# Swapping side chains on an antibody against NapD

The starting design is an antibody Fv modelled against the chaperone NapD.

Target sequence: MSLNEVHISSLIVHCAPEHLATIKSQIEEIDNAEIYGESPEGKIVVVMETENQGFITDNIEVINNLPNVLSTVLVYHQIETELDENESQNKNTGTQHSQTEGEV

Starting design: VH: QVQLKESGPGLVQPSQTLSLTCTVSGFSLTDSAINWVRQATGRGLEWMGGVLSKGRTTYNSALKSRLTITRDTSKSQVFLKMHSLQSEDTATYYCARQEKTGSPSGYDMDAWGQGTTVTVSS VL: DIQMTQSPASLSASLGETVTIECRASEDIDDFLAWYQQKPGKSPQLLIYNADTLYTGVPSRFSGSGSGTQYSLKINSLQSEDVASYFCQHGIPPITTFGGGTKLELK

The prefixes H: and L: mark the antibody's heavy and light chains, numbered sequentially rather than by an antibody scheme. Unprefixed residues belong to NapD. All structures and binding outcomes here are computer predictions, with nothing measured.

The Fv sits across NapD's strands. CDR-H2 meets E34, Y36 and E49, and CDR-H3 also leans on Y36. CDR-L1 covers I12, K43 and V45, while CDR-L3 stretches over I8, S10, V47 and Y76.

## H:K54R, H:Y59W and L:D30N

What do two larger side chains and one less charge do? H:K54 rests on E34, H:Y59 has no lasting contact, and L:D30 touches I12 and forms a salt bridge with K43.

Result: Computed binding goes up, and all three swaps enter the running best. In a shifted pose, H:R54 forms a salt bridge with E34 and hydrogen bonds to the D31 and A33 backbone. H:W59 meets H97, and L:N30 hydrogen bonds to K43. Arginine's branched tip plausibly helps, though no swap is tested alone.

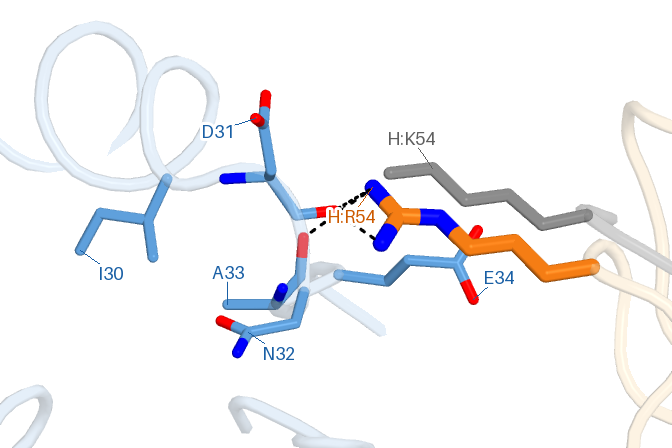
H:K54R beside I30 through E34, with the old side chain gray, the new one orange and target residues blue. Only one of the repeated predictions is pictured each time, with dashes for its possible hydrogen bonds; the text counts only contacts that most of the models share.

## H:R54E, L:F32H and L:P94A

Can these sites take a reversed charge and smaller side chains? H:R54 pairs with E34, L:F32 lies against I12, E38, S39, K43 and V45, and L:P94 contacts I8 and Y76.

Result: Computed binding drops sharply, and no reliable pose emerges. Glutamate may repel E34 while the other swaps weaken packing.

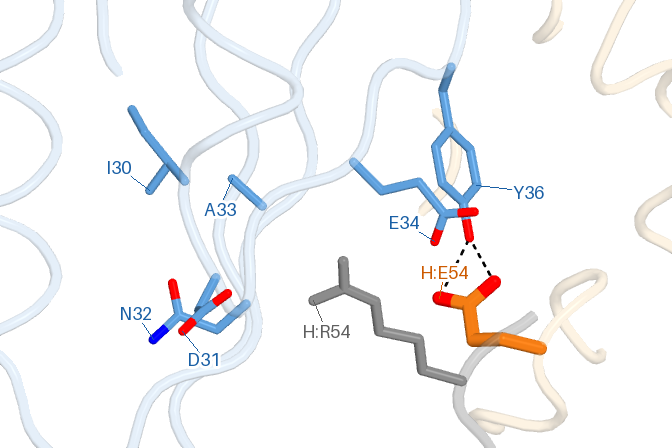
H:R54E with I30 through E34 and Y36.

## H:K100W

Can an aromatic replace this CDR-H3 lysine? H:K100 leans on E34 and Y36, forming a salt bridge with E34.

Result: The swap is predicted to impair binding. The pose moves, and tryptophan keeps Y36 but loses E34, suggesting that extra surface cannot replace the charge pair.

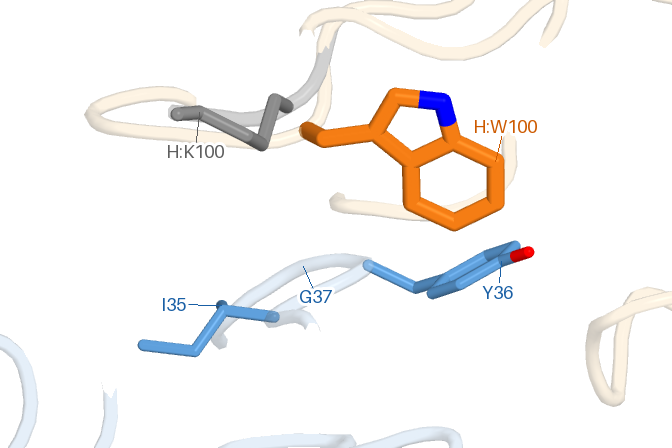
H:K100W near I35, Y36 and G37, with the old binder overlaid on the new pose.

## H:R56Y

Does this CDR-H2 position need its charge? H:R56 touches V6, I8 and E49, with a salt bridge to E49.

Result: Computed binding is essentially unchanged, so the running best keeps arginine. Tyrosine covers the same residues, and H:R54 takes over the E49 salt bridge, which may compensate.

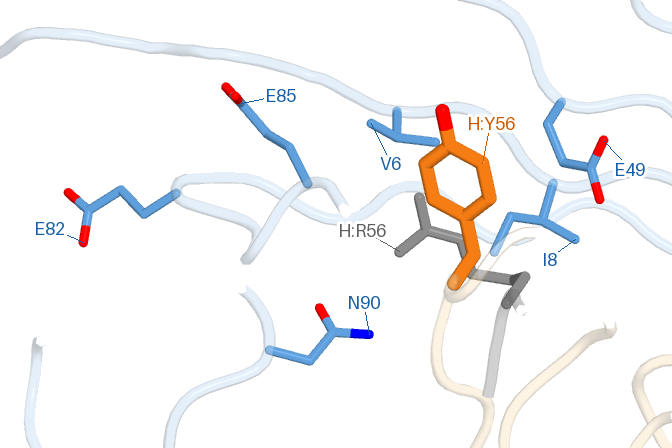
H:R56Y with V6, I8, E49 and E82.

## H:R56H, L:D31W and L:I92F

How do three new rings fit? H:R56 pairs with E49, L:D31 sits near the like-charged E41, and L:I92 only grazes S10, I12, V45 and V75.

Result: Computed binding goes down. In an altered pose, H:H56 hydrogen bonds to E49, L:F92 contacts I12 and V75, and L:W31 just brushes E41. These contacts identify no clear culprit.

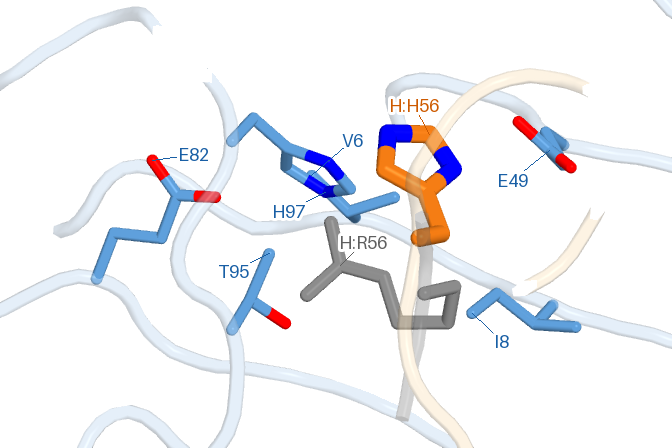
H:R56H near V6, I8, E49 and E82.

## H:R54M and H:R56F

Could hydrophobic residues replace both arginines? H:R54 engages E34 and the neighboring backbone, while H:R56 reaches V6, I8 and E49.

Result: The pair is predicted to diminish binding. The pose shifts, leaving methionine against E34 and phenylalanine against E49. Both salt bridges and the backbone hydrogen bonds vanish, probably leaving this acidic patch poorly matched.

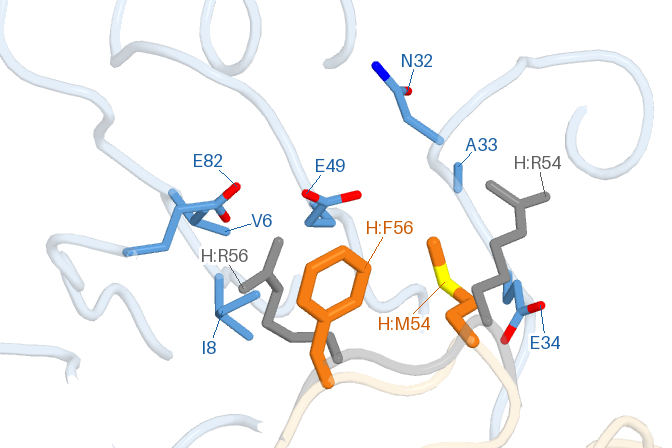
H:R54M and H:R56F with V6, I8, E34 and E49.

## L:I92F

What does this CDR-L3 swap do alone? L:I92 makes only glancing contact with S10, I12, V45 and V75.

Result: It is predicted to improve binding and joins the running best. Phenylalanine settles against all those residues plus Y76, apparently filling a largely hydrophobic space that isoleucine leaves open. Elsewhere, H:Y107 gains a backbone hydrogen bond with Y36.

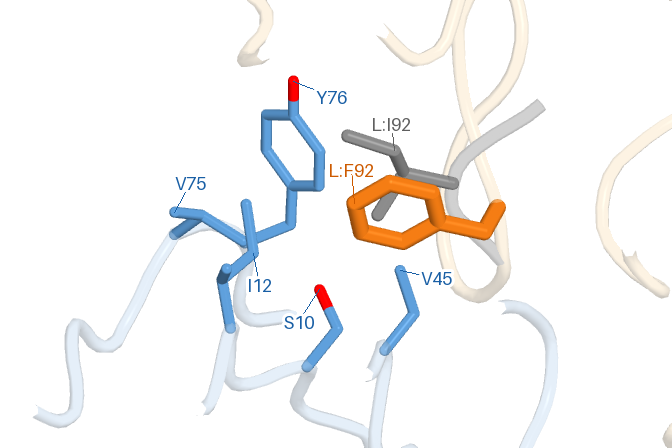
L:I92F among S10, I12, V45, V75 and Y76.

## H:K100R, L:N30D and L:P94E

Is there room for more charge? H:K100 contacts E34 and Y36, L:N30 touches I12 and hydrogen bonds to K43, and L:P94 lies on I8, Y76, H77 and Q78.

Result: Computed binding falls steeply. H:R100 keeps the E34 salt bridge, L:D30 pairs with K43, and L:E94 hydrogen bonds to S10. However, the pose moves, and position L:94 loses H77 and Q78. Trading rigid proline for a charge beside I8 may be costly, though the swap is not isolated.

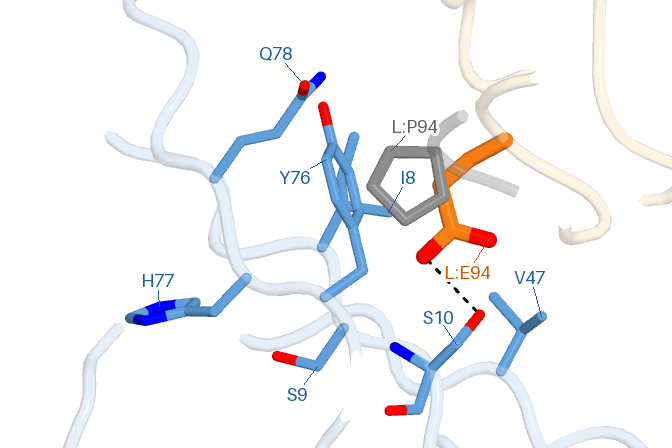
L:P94E with I8, S10, Y76, H77 and Q78.

## H:R56M, H:T101S and L:F32G

What happens when three side chains shrink? H:R56 now touches V6 and E49 and pairs with E82. H:T101 skims I35, and L:F32 spans I12, E38, S39, K43 and V45.

Result: The candidate is predicted to impair binding severely. The pose changes, with methionine on V6, I8 and E49, serine skimming I35 through G37, and glycine scarcely reaching K43. The missing ring is a likely contributor.

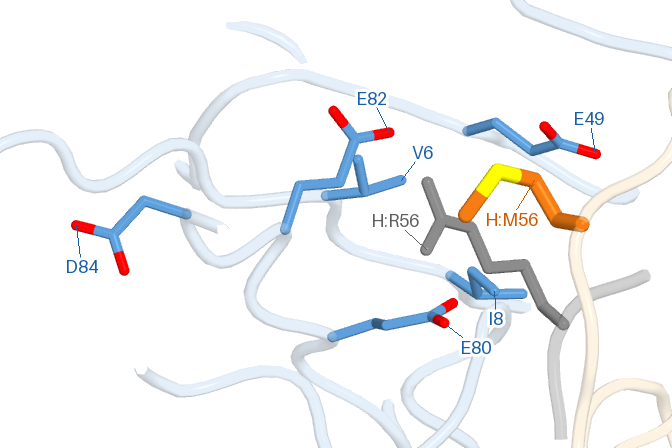
H:R56M near V6, I8, E49 and E82.

## H:R56F, H:G106Q and L:F32M

How does the interface respond to one ring added, another removed and a glycine replaced? H:R56 contacts V6, E49 and E82, H:G106 grazes Y36, and L:F32 covers the patch around K43.

Result: Computed binding goes far down. Phenylalanine touches only E49, glutamine finds no stable partner, and methionine retains just I12 and V45. The shifted pose also breaks H:R54's salt bridge with E34, so several losses probably add up.

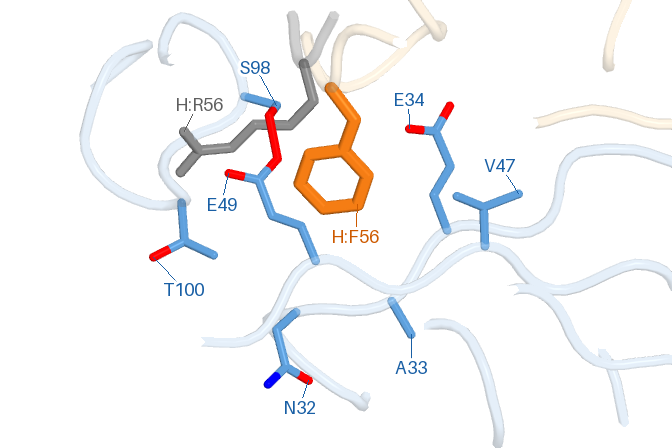
H:R56F near E34, V47 and E49, with the old binder overlaid on the new pose.

## H:R54K and L:N30F

How does lysine fare alongside a new CDR-L1 aromatic? H:R54 engages D31, N32, E34 and E49, while L:N30 meets I12 and K43.

Result: These swaps are predicted to diminish binding. In a shifted pose, lysine merely rests on E34. Phenylalanine contacts I12, H14, K43 and V75 but gives up the K43 hydrogen bond. The added packing seemingly cannot repay the lost polar contacts.

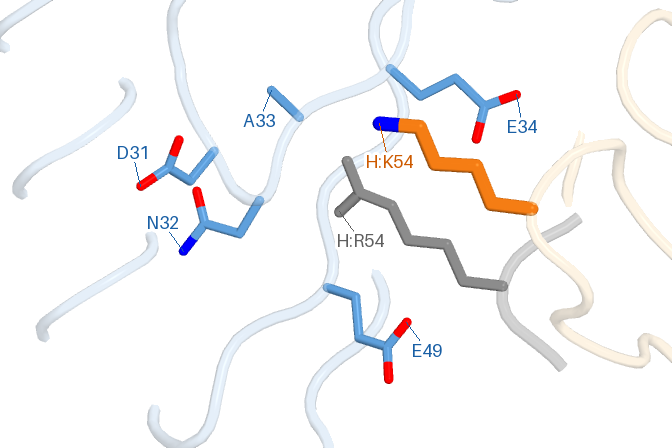
H:R54K with D31 through E34 and E49.

## H:T58Y, L:F32G and L:P94T

Can bulk move from the light chain to the heavy? H:T58 brushes I8 and Q78, L:F32 covers K43 and its neighbors, and L:P94 sits on I8 and Y76 through Q78.

Result: Computed binding plunges, with no dependable pose to inspect. Losing both light-chain packing residues is a plausible cause, but tyrosine could contribute too.

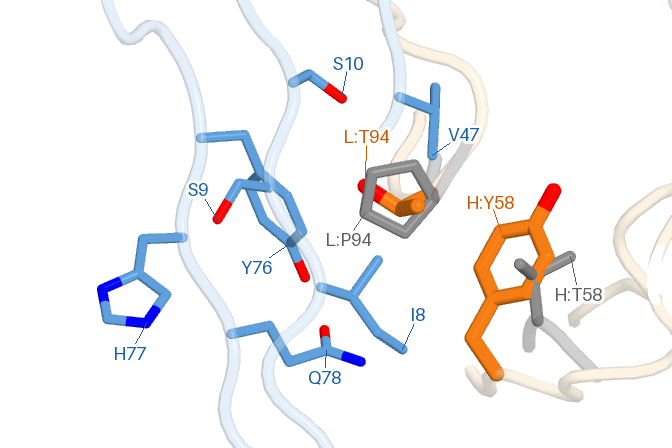
L:P94T and H:T58Y with I8, Y76, H77 and Q78.

## H:Y107P and L:F32K

What follows from replacing two aromatics? H:Y107 shares a backbone hydrogen bond with Y36, and L:F32 contacts I12, E38, S39, K43 and V45.

Result: A large drop in binding is predicted. Proline, which lacks a backbone NH, makes no sustained contact, and lysine keeps only V45. Its charge may also sit poorly beside K43.

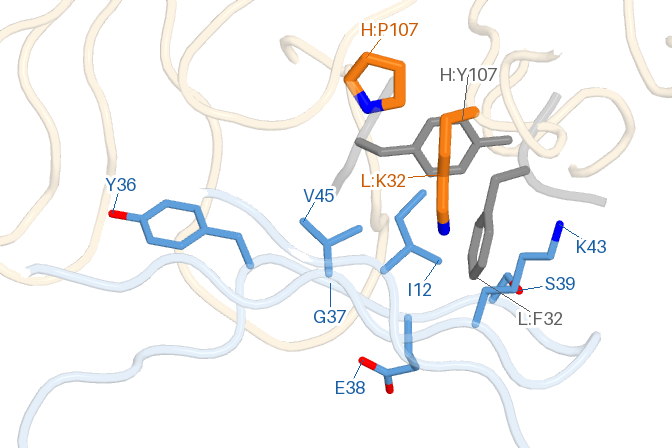
L:F32K and H:Y107P with Y36, E38, K43 and V45.

## H:R56H and H:G106P

How does histidine pair with a stiffer CDR-H3? H:R56 touches V6 and E49 and forms a salt bridge with E82, while H:G106 hardly reaches Y36.

Result: The pair is predicted to boost binding and becomes the running best. Histidine keeps V6 and hydrogen bonds to E49. Proline has no steady contact, but neighboring H:Y107 trades its backbone hydrogen bond for packing along I35, Y36 and G37. Proline may shape the loop, although the two swaps' effects cannot be separated.

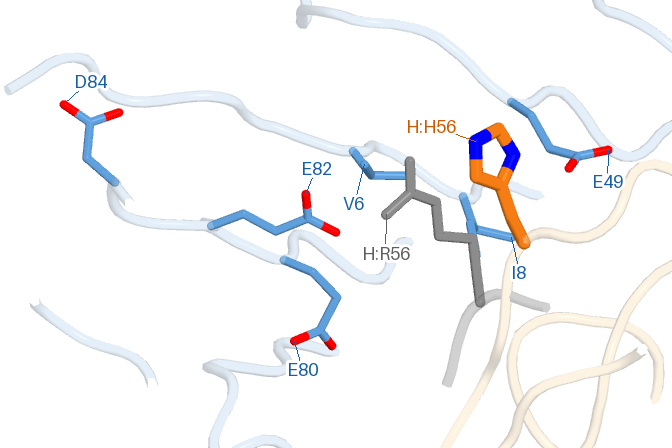
H:R56H with V6, I8, E49 and E82.

## H:Y107L

Will leucine do tyrosine's job? H:Y107 lies along I35 through E38.

Result: Computed binding declines. Leucine contacts Y36, G37 and V45 but loses I35 and E38, and H:S53 loses its hydrogen bonds to Y36. The broad ring appears to suit this strand better.

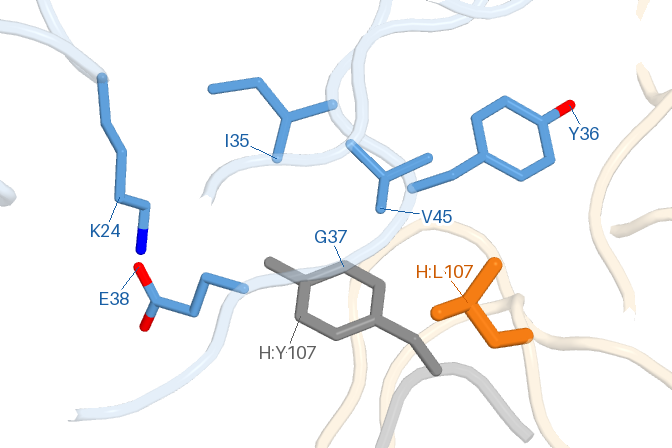
H:Y107L beside I35 through E38 and V45.

## The design and its interface

The overall best carries H:K54R, H:R56H, H:Y59W, H:G106P, L:D30N and L:I92F. Its predicted binding is far stronger than the start's, with a confidently modelled interface.

Final design: VH: QVQLKESGPGLVQPSQTLSLTCTVSGFSLTDSAINWVRQATGRGLEWMGGVLSRGHTTWNSALKSRLTITRDTSKSQVFLKMHSLQSEDTATYYCARQEKTGSPSPYDMDAWGQGTTVTVSS VL: DIQMTQSPASLSASLGETVTIECRASEDINDFLAWYQQKPGKSPQLLIYNADTLYTGVPSRFSGSGSGTQYSLKINSLQSEDVASYFCQHGFPPITTFGGGTKLELK

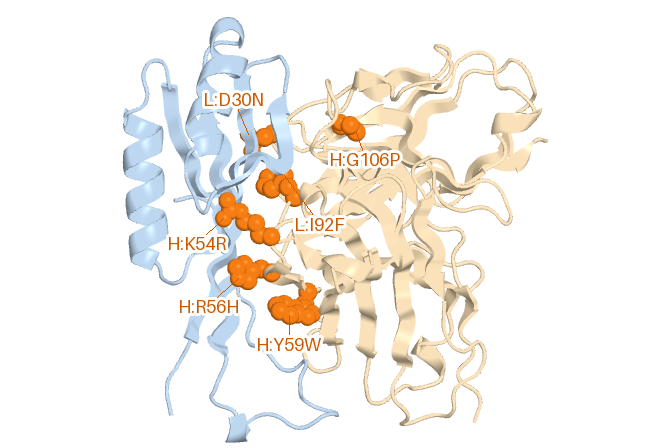
The whole final complex, with NapD pale blue, the binder pale orange and changed side chains as orange spheres.

## What NapD wants from a binder

The predictions favor positive charge facing E34: arginine at H:54, which also reaches the target backbone, and lysine at H:100. Near E49, H:56 can do without a salt bridge. Tyrosine is tolerated there, and histidine features in the best design alongside proline at H:106. Asparagine at L:30 supplies a hydrogen bond to K43.

Across the strands, the predictions favor rings: phenylalanine at L:92 against V45, V75 and Y76, tyrosine at H:107 along I35 through E38, phenylalanine at L:32 over K43 and V45, and proline at L:94 on I8 and Y76.

They argue against removing positive charge near E34 or trimming those rings. Every candidate replacing L:F32 or L:P94 has much weaker computed binding, though each also carries other swaps.